Researcher: A leucine sits in a loop of this endonuclease, our target, amid a site made mostly of charged and polar residues. The starting design is a 79-residue minibinder.

Target: MKWHVYMLRCSDDTIYTGITTDLNRRVEEHNSSLKGAKYTRTRRPTELIYSEQHEDKSSASKREHEIKKFSRVQKLGLLK

Starting binder: SEDLTEEEIEEQLRDRQKFLRGMAARIEELKRELERADGENAEAVRELLERRQKGFRGAKRVFRKFLEHVAEQRRREAQ

Co-folded model of the target and the binder:
């Protein structure tokens, strides 16, 4: 099962990082769920700006933690 | 359905209103910075202000939709 590491740009221009097995579903949840993640729920609308695929959850989770430690400049450097 | 408890409604109202006030305050701060800025600094501040204003418009739309959801939920509960 494929995992995605992704970044959202929030309405206050901050960047949120997460992982999921279903990118479209997760992005929709971030933008519509009233019981979803508090950080993005208050900072809607959010826009998917980056994603990368991983073969398993362990690899995706490791990459997610790595990206969360990046500076803003480093995060934006992943975009093309 | 994503019906909310009264406690959840109050919490989300507080959080969303605080976020919007913060965005408005940052925009006003940037407007003041723009008034004092010269040359290349003025262009950079103006671009940041425009991006924040766009985000604020989107956030206000989201807040209005949240209020509509709450109103609809309360109508269903009153029937």
């Amino acid at each position: 099962m494929k995992w995605h590491v992704y970044m959202l740009r929030c309405s206050d221009d901050t960047i949120y990082t997460g992982i999921t097995t279903d990118l479209n579903r997760r992005v929709e949840e971030h933008n519509s769920s009233l019981k979803g993640a508090k950080y993005t729920r208050t900072r809607r609308p959010t826009e998917l700006i980056y994603s990368e695929q991983h073969e398993d959850k362990s690899s995706a989770s490791k990459r997610e933690h790595e990206i969360k430690k990046f500076s803003r400049v480093q995060k934006l450097g992943l975009l093309k | 359905s994503e019906d909310l408890t009264e406690e959840e409604i109050e919490e989300q109202l507080r959080d969303r209103q605080k976020f919007l006030r913060g965005m408005a305050a940052r925009i006003e701060e940037l407007k003041r910075e723009l008034e004092r800025a010269d040359g290349e600094n003025a262009e950079a501040v103006r671009e940041l202000l425009e991006r924040r204003q766009k985000g604020f418009r989107g956030a206000k739309r989201v807040f209005r939709k949240f209020l509509e959801h709450v109103a609809e939920q309360r109508r269903r509960e009153a029937q």

How do they meet?

Modeller: That leucine, target L34, is contacted by the binder's N-terminal loop and both its helices. Nearby lie the target's basic K35, K38, R41 and R44 and its acidic D12 and D13. All structures and outcomes here are computed predictions, and real binding may differ.

Researcher: What does the binder candidate L4I+M23Y do?

Modeller: It underperforms badly in silico. L4, in the binder's loop, rests against target L34 and K35, while M23, in helix 1, grazes target S11 and D12. With a branched isoleucine and a bulky tyrosine there, no reliable complex is predicted. Either edit could be responsible.

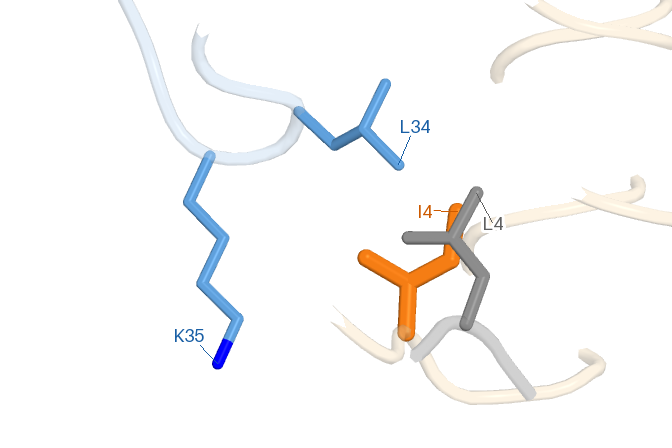
L4I beside target L34 and K35, with the old side chain gray, the new one orange and target residues blue. Throughout, dashed lines are the polar contacts of just the one model drawn; the text counts only contacts that most of the models share.

Researcher: And G55Y, in helix 2?

Modeller: Predicted binding is much weaker. The glycine only brushes target S11, and with tyrosine the binder has no dependable placement. There may be too little room for a ring.

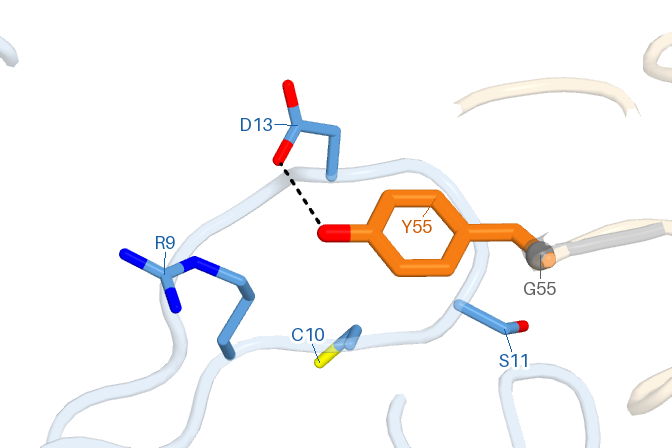
G55Y with target R9, C10, S11 and D13.

Researcher: How does Q12R+G58W fare?

Modeller: It is predicted to be very harmful. Binder Q12 hydrogen bonds to the backbone of target L34 and lies against R41, while binder G58 skims target R44 and P45. The candidate's pose is uncertain. Arginine could repel R41, tryptophan could crowd the interface, or both.

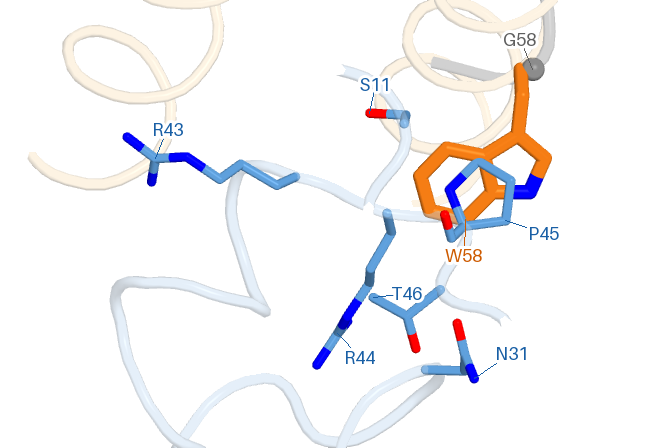
G58W, laid onto the earlier pose, near target R43, R44 and P45.

Researcher: What about E8T+E11R, both in helix 1?

Modeller: That is expected to be a far weaker binder. E8 has only a glancing contact with target K35, but E11 forms a salt bridge with target K38. No convincing pose remains. Reversing the charge opposite a lysine is a plausible cause, although the threonine may contribute.

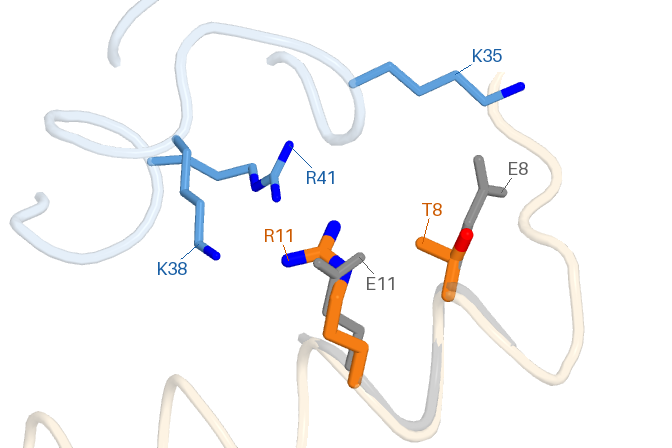
E11R and E8T, laid onto the earlier pose, with target K35, K38 and R41.

Researcher: What happens with R16W?

Modeller: It is predicted to weaken binding sharply. R16, in helix 1, sits near target R41 and R44, which share its positive charge. Tryptophan removes that apparent repulsion, yet leaves no trustworthy complex. Perhaps a rigid ring fits less easily than a flexible arginine.

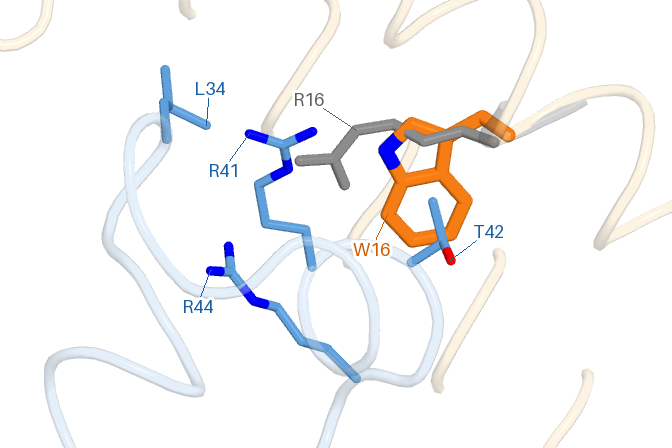
R16W among target L34, R41, T42 and R44.

Researcher: And V62I, in helix 2?

Modeller: It underperforms by a wide margin in silico. Valine contacts target R44 and P45, whereas isoleucine keeps only R44. Elsewhere, binder R52 gains a hydrogen bond to the target D12 backbone and a contact with D13, while binder E2 slips off target S33. This suggests a shifted pose, but hardly explains so large a drop.

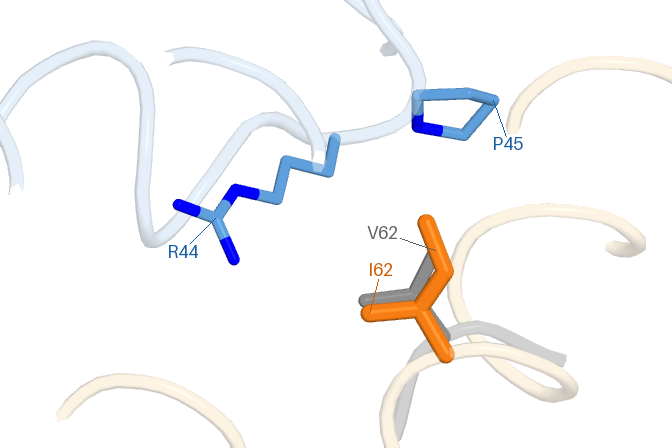
V62I beside target R44 and P45.

Researcher: How about F19A+M23L?

Modeller: This pair is predicted to strengthen binding, and it replaces the starting design as the incumbent. In helix 1, F19 spans target D12, T42 and R43, while alanine touches T42 alone. Leucine settles against target D12, which methionine only grazed, and binder R52 picks up target D13. Losing the ring may let the helix seat better, but neither edit can take the credit alone.

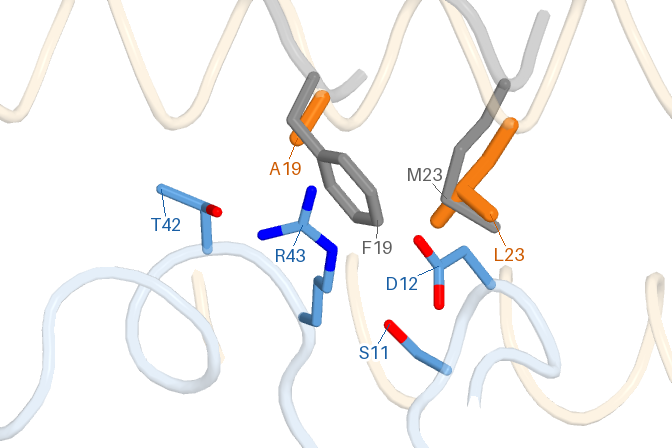
F19A and M23L with target S11, D12, T42 and R43.

Researcher: On that incumbent, what does V62I+F66L do?

Modeller: Predicted binding is far weaker. Here V62 leans on target R44, and F66, a turn along helix 2, on target L34. The candidate has no reliable pose. V62I already fares poorly alone, so the leucine's share is unclear.

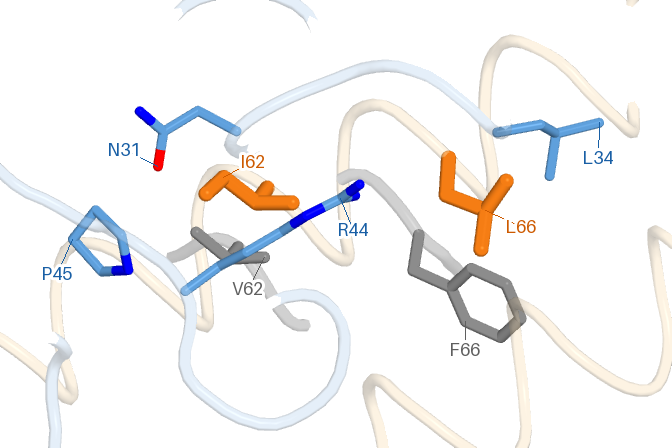
V62I and F66L with target N31, L34, R44 and P45.

Researcher: And G55T+A59P?

Modeller: It is predicted to be highly harmful. Both positions lightly touch target S11 and P45, and A59 also skims target R44. No credible complex emerges. Proline tends to disrupt a helix, and threonine adds bulk where glycine has none, so both are suspects.

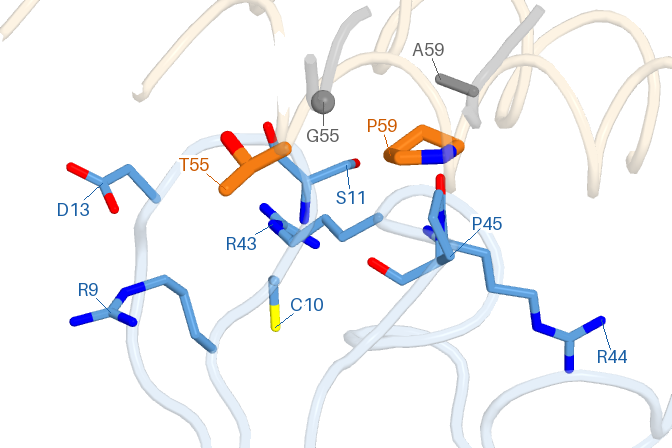
A59P and G55T, laid onto the earlier pose, near target S11, R44 and P45.

Researcher: What does R16Y give?

Modeller: A much weaker binder is expected. The like-charge pairing with target R44 goes, and both the tyrosine and binder D15 contact target T42. However, binder L4 and F66 lose hold of target L34. The ring may gain its local contact by pulling the binder away from that leucine.

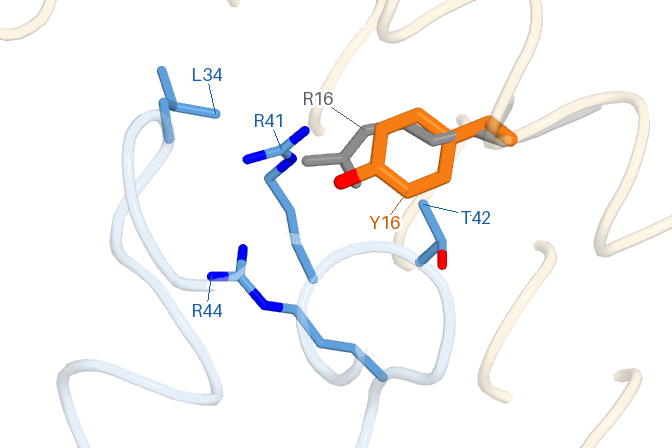
R16Y among target L34, R41, T42 and R44.

Researcher: What about A19V?

Modeller: It underperforms the incumbent in silico. Alanine rests on target T42, while valine meets R43 instead. Binder R16 takes up T42, and binder R52 loses a contact with target D12. A small side chain seems to suit position 19, which also fits the earlier result for the pair that removed phenylalanine.

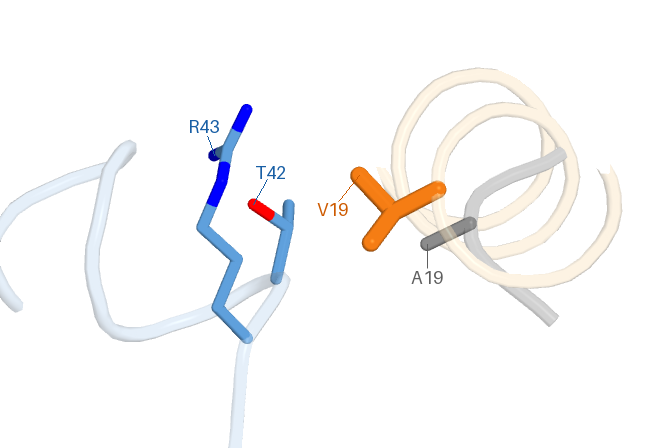
A19V beside target T42 and R43.

Researcher: How does V62Y fare?

Modeller: It outperforms the incumbent in silico and takes its place. Valine contacts only target R44, but tyrosine reaches N31, R44 and P45. A flat ring with a polar tip can suit arginine, proline and asparagine neighbours. Given the isoleucine result, shape and reach probably matter more than added bulk.

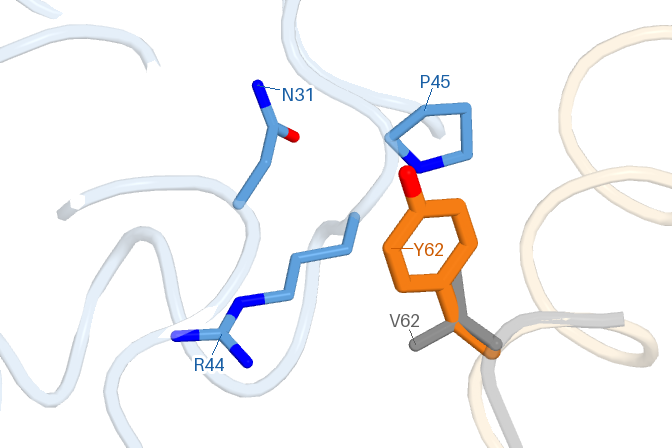
V62Y with target N31, R44 and P45.

Researcher: With that tyrosine in place, what does F66I do?

Modeller: It is predicted to weaken binding severely. Phenylalanine lies against target L34, and with isoleucine the pose becomes uncertain. Both are hydrophobic, so the ring's length and broad face seem to matter. The earlier pair containing F66L is consistent with this.

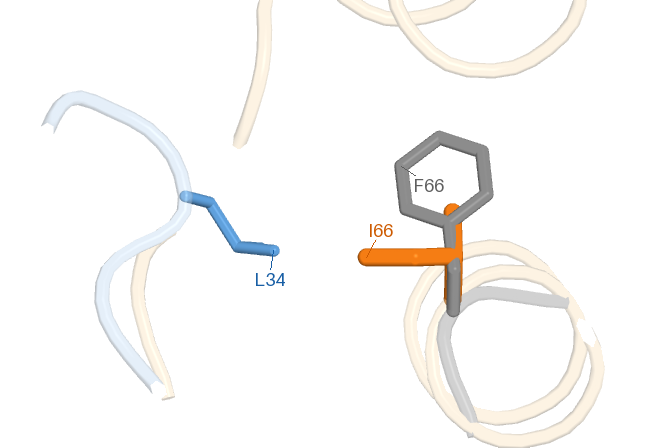
F66I, laid onto the earlier pose, beside target L34.

Researcher: And L23I?

Modeller: It is predicted to be harmless, but brings no gain, so leucine stays. Both side chains rest against target D12, suggesting that this contact tolerates either branching pattern.

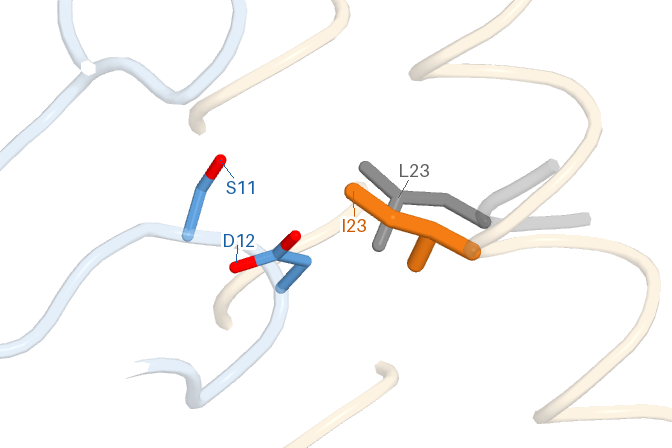
L23I near target S11 and D12.

Researcher: What happens with E11L?

Modeller: Predicted binding is much weaker. Leucine cannot form the glutamate's salt bridge with target K38, and no dependable pose is found. This single edit supports the inference from E8T+E11R that position 11 needs its negative charge.

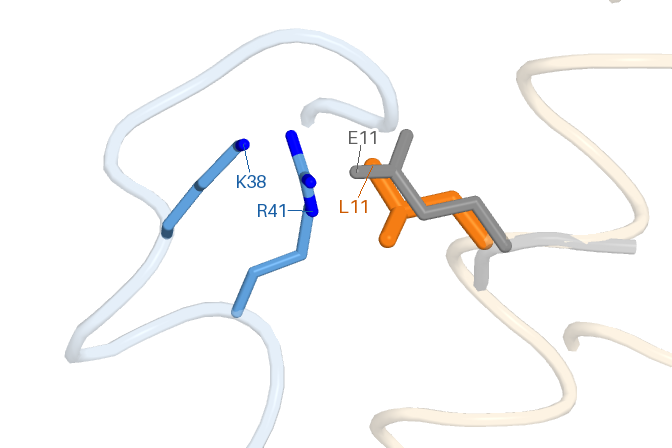
E11L, laid onto the earlier pose, with target K38 and R41.

Researcher: How about L13I+E40A?

Modeller: Predicted binding is essentially unchanged, and the incumbent stays. Neither position 13 in helix 1 nor position 40 in helix 2 contacts the target consistently, before or after, which probably explains the indifference.

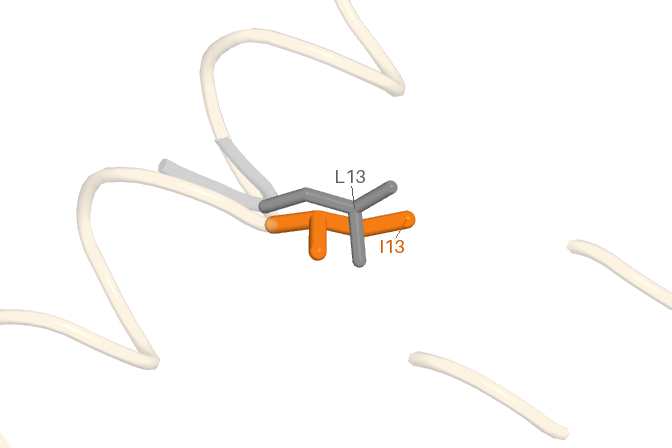
L13I, with no target residue close enough to be drawn.

Researcher: Which design comes out best overall?

Modeller: The one carrying F19A+M23L+V62Y. It is expected to be a far stronger binder than the starting design, and its interface is predicted with confidence.

Final binder: SEDLTEEEIEEQLRDRQKALRGLAARIEELKRELERADGENAEAVRELLERRQKGFRGAKRYFRKFLEHVAEQRRREAQ

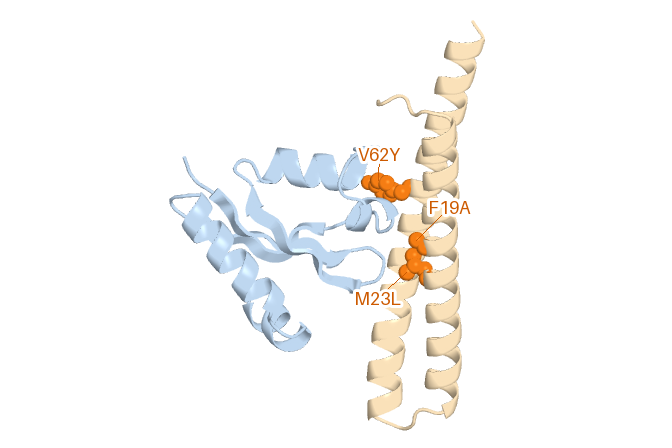
The whole final complex, with the target pale blue, the binder pale orange and the side chains that differ from the start as orange spheres.

Researcher: So what does this target want from a binder?

Modeller: The predictions favor surrounding target L34 with binder L4, F66 and H69, keeping the aromatic ring at 66, while binder E2 and Q12 hydrogen bond to that leucine's backbone. They favor a glutamate at binder position 11 facing target K38, and a tyrosine at 62 spanning target N31, R44 and P45. Alanine suits position 19 against target T42, and leucine or isoleucine suits 23 against target D12. Binder R51 keeps a salt bridge with target D13, though no edit tests it.

The predictions disfavor aromatic rings at binder position 16, despite the arginine's like-charged neighbours, as well as isoleucine at 62 or 66, valine at 19 and loss of the acid at 11. Positions 55, 58 and 59 appear best left small, although the evidence for 58 and 59 comes only from paired edits.